# Side-chain replacements in a minibinder against an Arthrobacter DUF4440 protein

An exposed β-strand edge offers hydrogen bonds to almost any backbone that can lie beside it, so selective recognition must come from side chains that fit the surrounding surface. On the DUF4440 domain-containing protein from Arthrobacter, the target here, that surface mixes aromatic and aliphatic patches with polar and charged groups. All structures are computed models of the target with an 86-residue minibinder, and all binding outcomes are predictions, not measurements.

Target sequence: MPNPSSAELAAIIKTAVEDRNGTVLDNPSAPRLEDGQTTAACRAKRARDLPVVVRSKAGFRSKGFWYTDFSTKITVESVEVTGPTASVHFKELTEEHQASAANGPSKVPSGYSVSETATFRASADGWQLDSIAPSAPGGLLPMSIVKG

Starting binder sequence: MEIEAEDGSGRARILGARRDAEGNYHYRVEFEGEEPIHLVVDPDGKRAWIDYNAPPMDEDEVEEIEIDEDRLKRILALAYRMLARR

Predicted complex (target, then binder):
Amino acid sequence: MPNPSSAELAAIIKTAVEDRNGTVLDNPSAPRLEDGQTTAACRAKRARDLPVVVRSKAGFRSKGFWYTDFSTKITVESVEVTGPTASVHFKELTEEHQASAANGPSKVPSGYSVSETATFRASADGWQLDSIAPSAPGGLLPMSIVKG
Amino acid sequence: MEIEAEDGSGRARILGARRDAEGNYHYRVEFEGEEPIHLVVDPDGKRAWIDYNAPPMDEDEVEEIEIDEDRLKRILALAYRMLARR
Repeated sequence: MPNPSSAELAAIIKTAVEDRNGTVLDNPSAPRLEDGQTTAACRAKRARDLPVVVRSKAGFRSKGFWYTDFSTKITVESVEVTGPTASVHFKELTEEHQASAANGPSKVPSGYSVSETATFRASADGWQLDSIAPSAPGGLLPMSIVKG
Repeated sequence: MEIEAEDGSGRARILGARRDAEGNYHYRVEFEGEEPIHLVVDPDGKRAWIDYNAPPMDEDEVEEIEIDEDRLKRILALAYRMLARR
């Protein structure tokens, strides 16, 4: 199995982050990563995270607010490949669009930046995303990032 | 300076107005009972984001705030919503 290119890993990461943020939308989007692109552990974590995100969204909506769109840029900072595993440190910059019942779409778009680490495992079908987590999480995180 | 969010979400103490090389404004925002955040606003005041990796600004690095209070109230309302903590 040849080593993956940084671009291949970054594309998987960007799609995964977009899928994660898609769960936060008022009208959630269907995930675009295929099962073959993720490990079972990765999919299990996403399944555990989803009800937490749904509760957070419901709380946000009950106050009259919701997210309508996200736009994400990924900057890869390092890639380390060790046998059948790879580790990618990256910075995520995500622009968020909110709306409210009282005022419609917000005039000031919001966003966040966060440094994260993605891990990958080699398989017969290529490299699979195993996890994404903040590299040095503080106490506060975006709604889509569930600790644990 | 203490300021109330435009939508009444709550009050925060806003400190600092460091500018970076791109001209973005950097604020330390302190919420009652919460960890402070590092808020960044572009030079035109049109976009804002939370930098989850930057340490809070040192209080003794505070400079005169250049952005008007009404704009800060709008930014604060967005910060409260972004945190999803209430």

Initially, binder residues Ala48, Ile50 and Tyr52 pair through their backbone with target Pro109, Gly111 and Ser113. Binder Trp49 lies against target Leu93, Gly111 and Tyr112, while the binder's helix reaches target Phe60, Phe65, Gln98 and Val108. Each variant is made from the best design so far, and all replacements are in the binder.

## R86V

The binder's terminal Arg86 has no steady contact with the target. Scoring of R86V places its predicted binding above the starting design, and it is carried forward. Val86 rests against target Arg55 and Ser56. Elsewhere, binder Asp51 gains a salt bridge to target Lys91, and binder Leu78 engages target Gln98. A compact nonpolar terminus may settle more readily on the target helix, although the distant adjustments could also contribute.

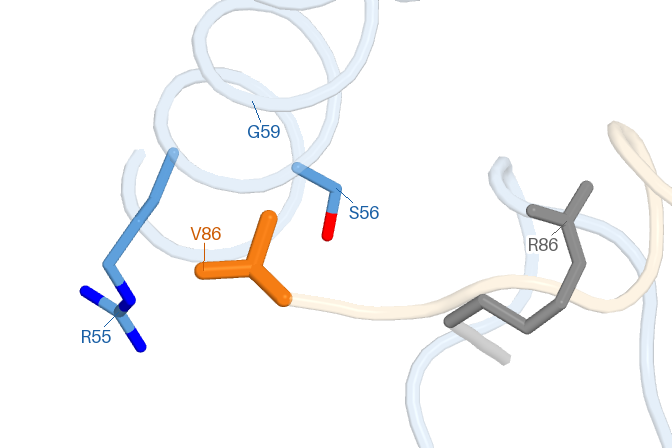
R86V near target Arg55, Ser56 and Gly59, with the old binder laid onto the new pose, the old side chain gray, the new one orange and target residues blue. Dashes in these pictures mark polar contacts in a single prediction; the text counts only contacts that most of the models share.

## R47V/R81Y

Binder Arg47 forms a salt bridge with target Glu95, while binder Arg81 lies on target Phe60 and Phe65 and hydrogen-bonds to Gln98. The predicted effect of R47V/R81Y on binding is strongly detrimental, and the pair is discarded. No reliable complex emerges. Losing both arginines' polar interactions is a plausible cause, but their shares cannot be separated.

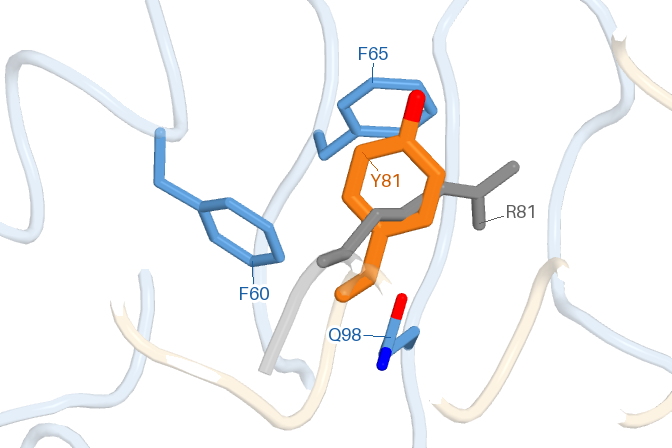
R81Y, with the variant laid onto the earlier design's pose, beside target Phe60, Phe65 and Gln98.

## R47K/L78Y/R81S

The same arginines change along with binder Leu78, which touches target Gln98, Val108 and Ser110. For R47K/L78Y/R81S, the prediction is highly unfavorable, and none is kept. The binder cannot be placed with confidence. Lysine preserves the charge at 47, so suspicion falls more on the bulky tyrosine and the short serine, though neither is isolated.

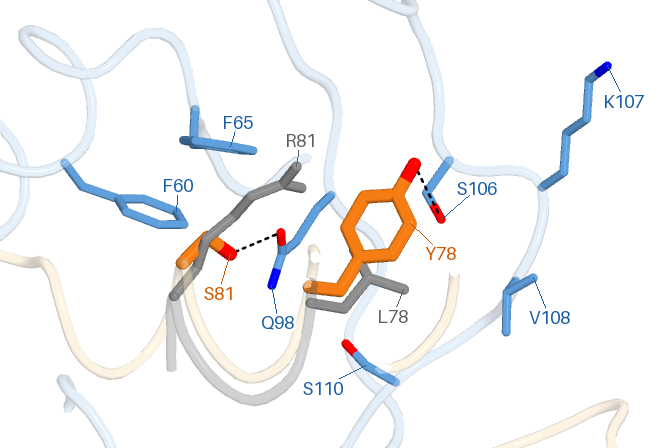
L78Y/R81S among target residues including Phe60, Phe65, Gln98 and Val108.

## Y52P

Binder Tyr52 nestles among target Tyr112, Val114, Leu140, Leu141 and Pro142, and pairs with the backbone of Ser113. Predicted binding for Y52P falls far below the best design so far, so tyrosine stays. The model finds no dependable arrangement. Proline lacks both the aromatic ring and a backbone NH, and probably disrupts packing and strand pairing together.

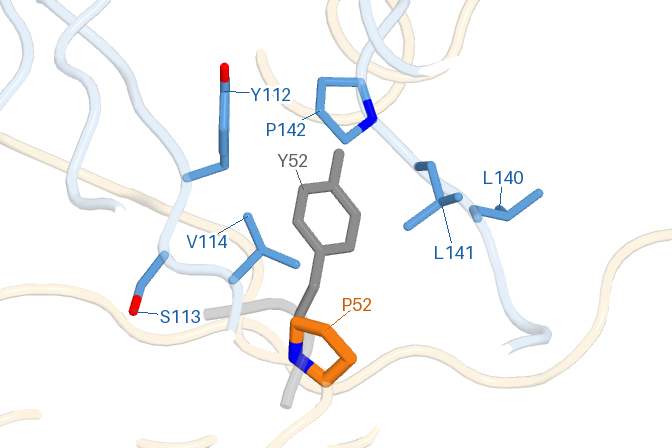
Y52P beside target Tyr112 to Val114 and Leu140 to Pro142.

## I50Y/R81T

Binder Ile50 pairs with the backbone of target Gly111 and Ser113, and binder Arg81 spans target Phe60, Phe65 and Gln98. The computed effect of I50Y/R81T is severely detrimental, and both are dropped. The binding geometry is too uncertain to read. Tyrosine might crowd the pairing strand, and threonine lacks arginine's reach and suits a helix less well.

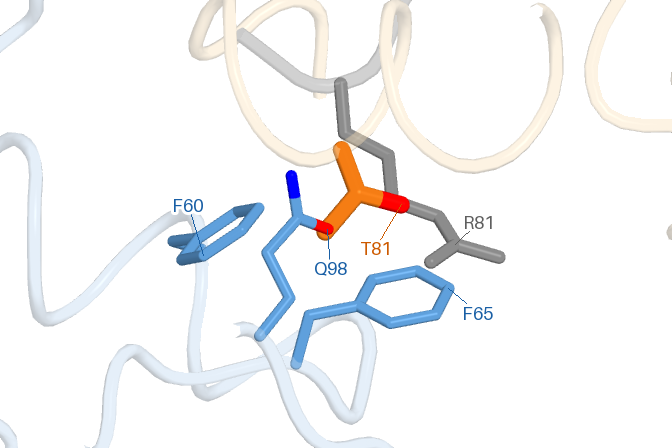
R81T, with the variant superposed on the earlier design's pose, near target Phe60, Phe65 and Gln98.

## D51Y/Y52L

Binder Asp51 interacts with target Lys91 and Ser113, next to where binder Tyr52 fills the patch between target Tyr112 and Leu140. D51Y/Y52L is predicted to be unfavorable and is not retained. Tyr51 leans on target Ser113 without the former salt bridge or hydrogen bond. Leu52 keeps the backbone pairing and touches target Val114 and Pro142, but misses Tyr112, Leu140 and Leu141. Either loss could explain the decline.

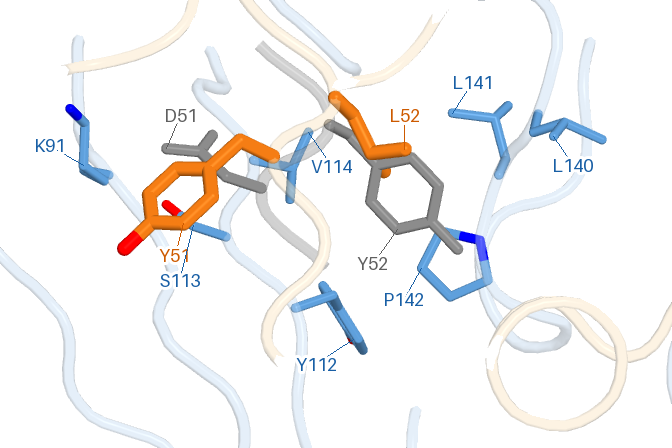
D51Y/Y52L with target residues including Lys91, Tyr112, Ser113, Val114 and Pro142.

## I50M/L78F

Binder Ile50 contributes strand pairing, while binder Leu78 sits against target Gln98, Val108 and Ser110. Modelling places I50M/L78F far below the best design so far, and it is set aside. No trustworthy pose results. Both replacements remain hydrophobic, which suggests that shape matters at one or both positions.

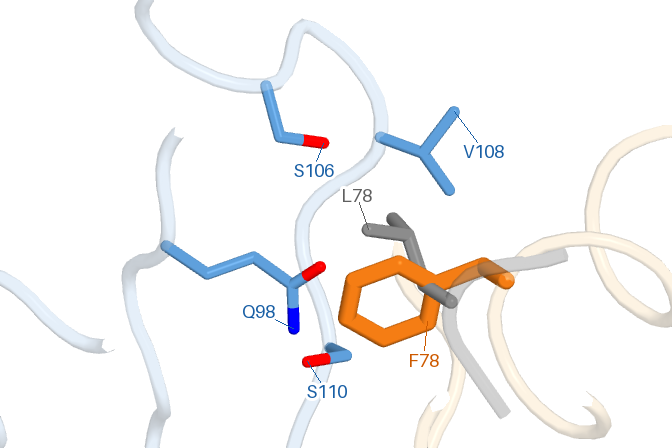
L78F near target Gln98, Ser106, Val108 and Ser110.

## E34R/A48F/Y52L

Binder Glu34 makes no steady contact, Ala48 meets only the backbone of target Gly111, and Tyr52 occupies its hydrophobic patch. The predicted effect of E34R/A48F/Y52L is favorable, and all three are carried forward. Phe48 keeps the pairing and adds packing on target Val108 and Ser110. Arg34 finds no steady partner, and the Leu52 side chain touches only target Val114. The added ring is the likeliest source of the gain, but it is not tested alone.

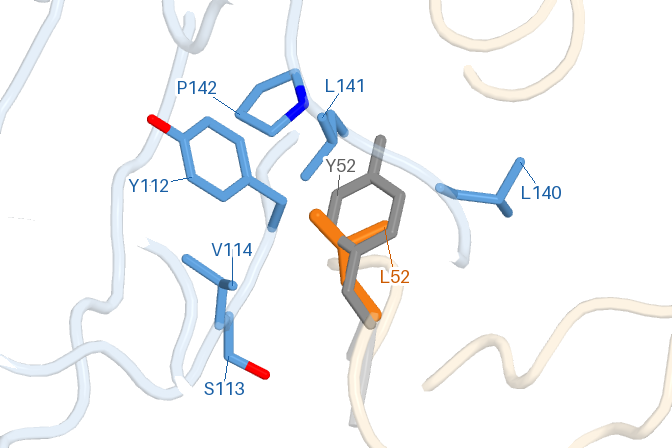
Y52L alongside target Tyr112, Ser113, Val114 and Leu140 to Pro142.

## V86Y

In the best design so far, binder Val86 no longer holds a steady contact. With V86Y, the binding prediction is unfavorable, and valine stays. Tyr86 reaches target Leu141 and Pro142, while binder Leu78 loses target Gln98 and binder Asn53 loses its hydrogen bond to target Ser115. The new packing may come at the expense of the fit elsewhere.

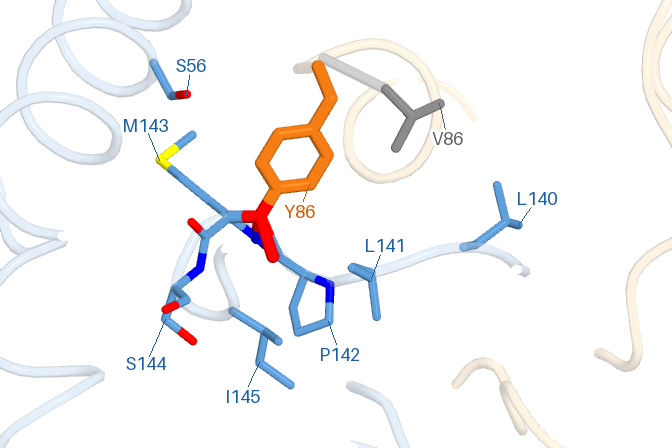
V86Y with target Ser56 and Leu140 to Ile145.

## L52Y/V86Y

Binder Leu52 pairs with target Ser113 and touches Val114, while binder Val86 remains unengaged. Scoring of L52Y/V86Y puts its predicted binding above the best design so far, and both are adopted. Tyr52 recovers target Tyr112, Leu140, Leu141 and Pro142, and Tyr86 now lies on target Gly59, Phe60 and Lys63. This variant differs from the preceding one only at 52, so tyrosine is favored over leucine here, probably because it fills the patch more completely.

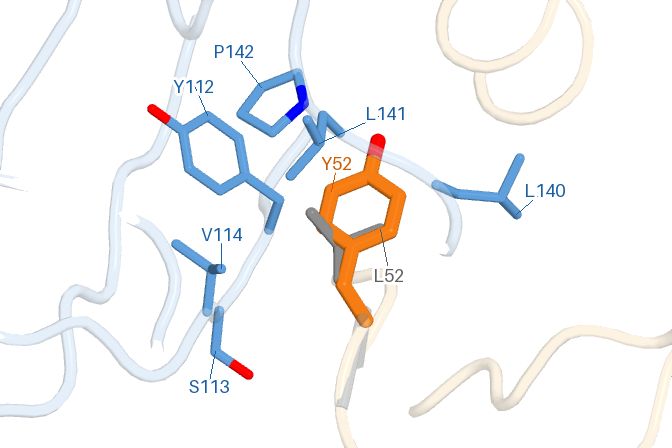
L52Y amid target Tyr112 to Val114 and Leu140 to Pro142.

## R47Y/L78N/Y86R

Binder Arg47 contacts target Glu95 and Pro109, Leu78 contacts target Gln98 and Val108, and Tyr86 rests on the target helix around Phe60. The expected effect of R47Y/L78N/Y86R is strongly detrimental, and the variant is dropped. Tyr47 keeps target Pro109 but forms no salt bridge, Asn78 hydrogen-bonds to target Gln98 without leucine's packing, and Arg86 has no stable partner. These losses may add together.

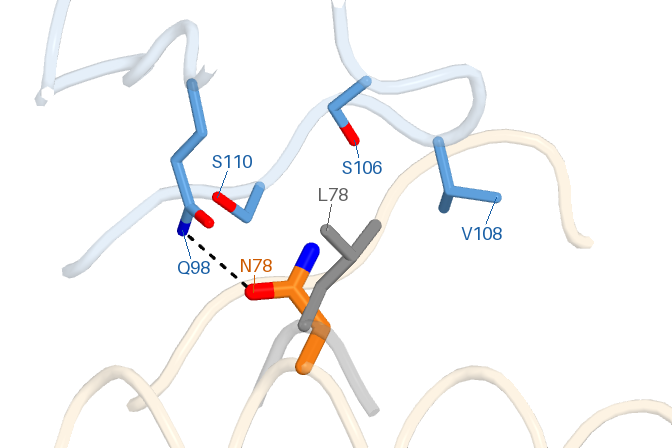
L78N beside target Gln98, Ser106, Val108 and Ser110.

## I3V

Ile3, in the binder's first strand, has no steady target contact. I3V has essentially no predicted effect, and isoleucine is retained. Val3 is likewise unengaged, consistent with a conservative change away from the interface.

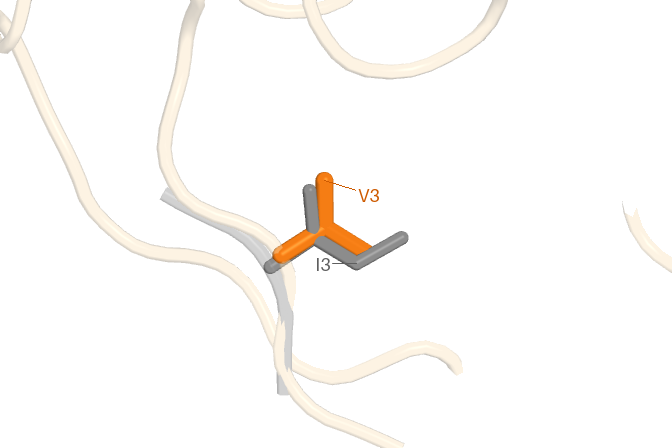
I3V, with no target residue near enough to draw.

## A5L

Ala5 sits in a binder loop outside the interface. Computed binding for A5L ranks above the best design so far, and it is carried forward. Leu5 makes no steady target contact either, yet the binder's tail shifts: Ala84 meets target Phe60, Arg85 engages target Pro142, and Tyr86 leaves the target helix. An indirect effect through the fold is possible, but the contacts do not explain how.

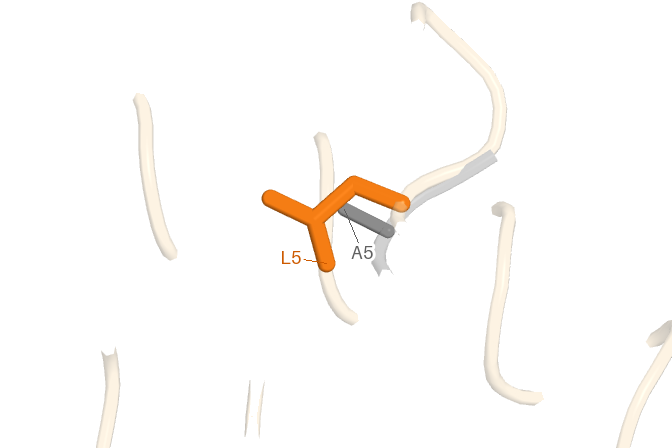
A5L, with no target residue within drawing distance.

## K46G/N53K/R85Y

Binder Lys46 grazes target Val108 and Pro109, and Asn53 hydrogen-bonds to target Ser115. Binder Arg85 bonds to the backbone of target Pro142 and Ile145 and lies against Pro142 and Met143. The modelled effect of K46G/N53K/R85Y is detrimental, and none is kept. Gly46 remains marginal, and Lys53 merely brushes target Ala136. Tyr85 touches target Phe60, Pro142 and Met143 and bonds to the Leu141 backbone. These contacts perhaps fail to repay the lost hydrogen bonds, and glycine may also loosen its loop.

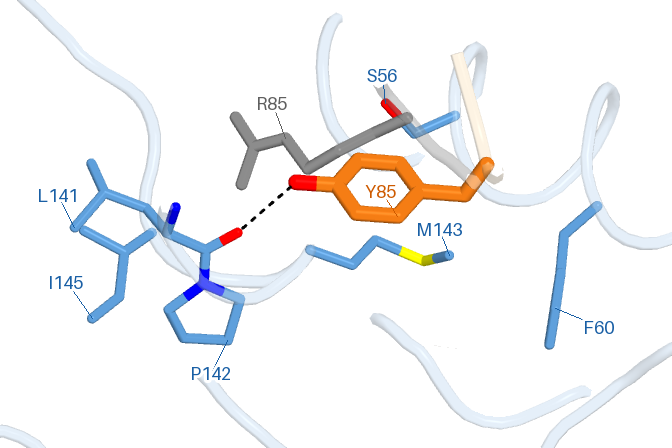
R85Y near target Ser56, Phe60, Leu141, Pro142, Met143 and Ile145.

## R81P

Arg81, near the end of the binder helix, lies across target Phe60, Phe65 and Gln98 and hydrogen-bonds to the last. For R81P, the prediction is unfavorable, so arginine stays. Pro81 retains only target Phe65. Arginine's length and polar tip both appear useful, although proline may also distort the helix.

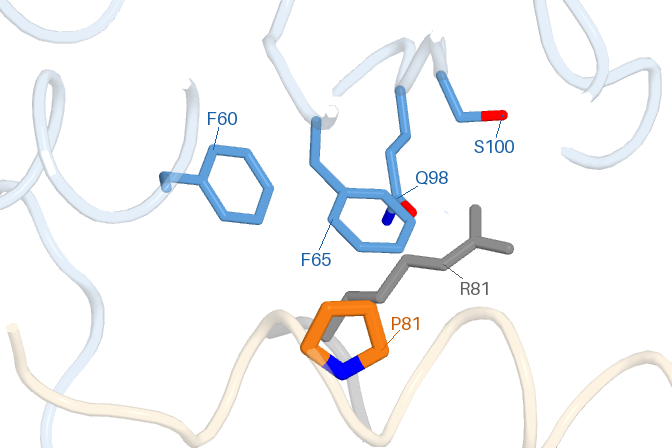
R81P with target Phe60, Phe65, Gln98 and Ser100.

## D51F/R81L

Binder Asp51 now only skims target Lys91 and Ser113, while Arg81 holds target Phe60, Phe65 and Gln98. Scoring of D51F/R81L places predicted binding far below the best design so far, and both are discarded. Phe51 rests on target Ser113. Leu81 covers target Phe60, Lys63 and Phe65, but both it and binder Leu78 lose target Gln98. Nonpolar packing seems a poor substitute for that polar link, though Phe51 may share the blame.

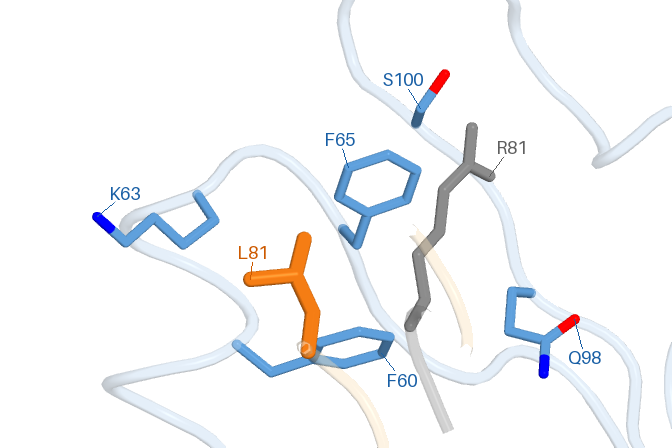
R81L beside target Phe60, Lys63, Phe65, Gln98 and Ser100.

## L83E

Leu83, in the binder helix, makes only glancing contact with target Leu140. The predicted effect of L83E is about neutral, and leucine is kept. Glu83 is equally peripheral, which may be why its charge is tolerated. Binder Tyr86 returns to the target helix as Ala84 and Arg85 give up contacts, suggesting that the tail has comparable alternative arrangements.

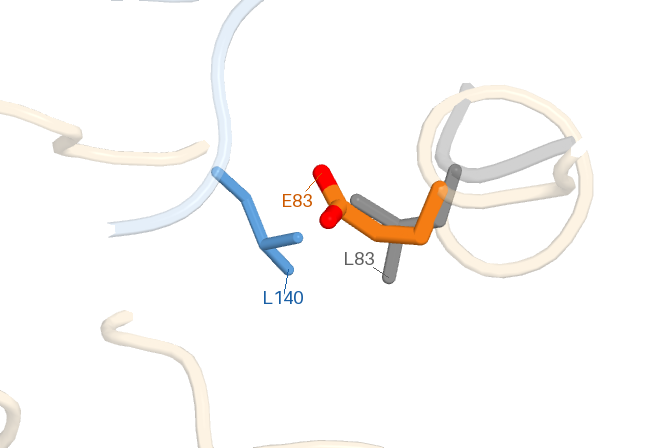
L83E next to target Leu140.

## L78A

Binder Leu78 fits against target Gln98 and Val108, and its backbone hydrogen-bonds to Gln98. L78A is predicted to be highly unfavorable and is not adopted. Ala78 preserves the hydrogen bond but loses the packing, and binder Arg81 no longer lies against target Gln98. Leucine's bulk probably both fills this spot and helps seat the helix.

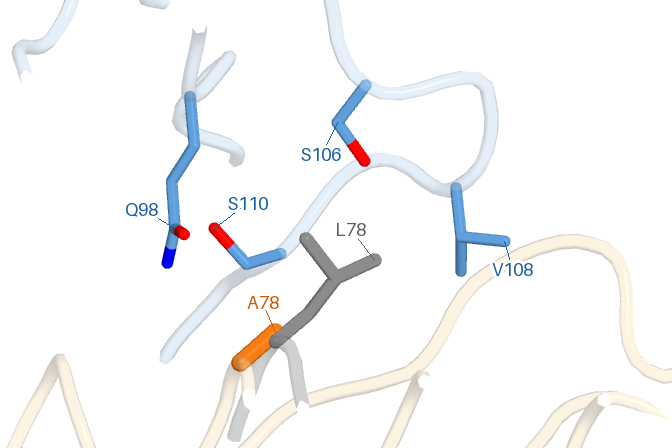
L78A with target Gln98, Ser106, Val108 and Ser110.

## The resulting design and what the predictions favor

The best design overall is the A5L variant, which carries A5L/E34R/A48F/R86Y relative to the start. Its predicted binding is far better than the starting design's, and its interface is modelled with confidence.

Final binder sequence: MEIELEDGSGRARILGARRDAEGNYHYRVEFEGREPIHLVVDPDGKRFWIDYNAPPMDEDEVEEIEIDEDRLKRILALAYRMLARY

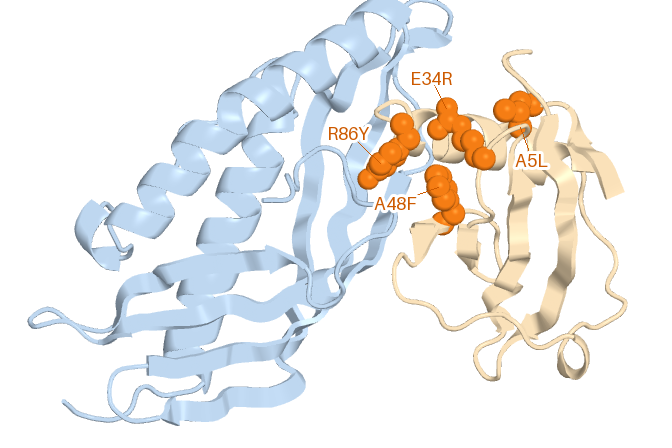
The whole final complex, with the target pale blue, the binder pale orange and side chains that differ from the start as orange spheres.

The predictions favor a binder whose residues 48 to 52 pair with the backbone of target Gly111 and Ser113, with aromatic side chains covering the neighboring surface. Binder Tyr52 has the most direct support, spanning target Tyr112 and Leu140 to Pro142. Binder Phe48 covers target Val108 and Ser110, though its benefit is inferred from a combined change, and binder Trp49 is never varied.

On the binder helix, they favor a medium-sized aliphatic residue, Leu78, against target Val108 and Gln98, and a long hydrogen-bond donor, Arg81, crossing target Phe60 and Phe65 to Gln98. Binder Ile50, Arg47 (facing target Glu95), Asn53 (facing target Ser115) and Arg85 (facing target Pro142) appear worth keeping, although each is changed only in combination. Binder positions 3 and 83 tolerate the replacements tried, position 5 prefers leucine to alanine for unclear reasons, and position 86 depends on context, with its tyrosine finally lying by target Leu140 and Leu141.

The predictions disfavor proline at 52 or 81 and a truncated side chain at 78. Every variant that replaces Leu78 or Arg81 is expected to bind less well, even when the new side chain makes contacts of its own.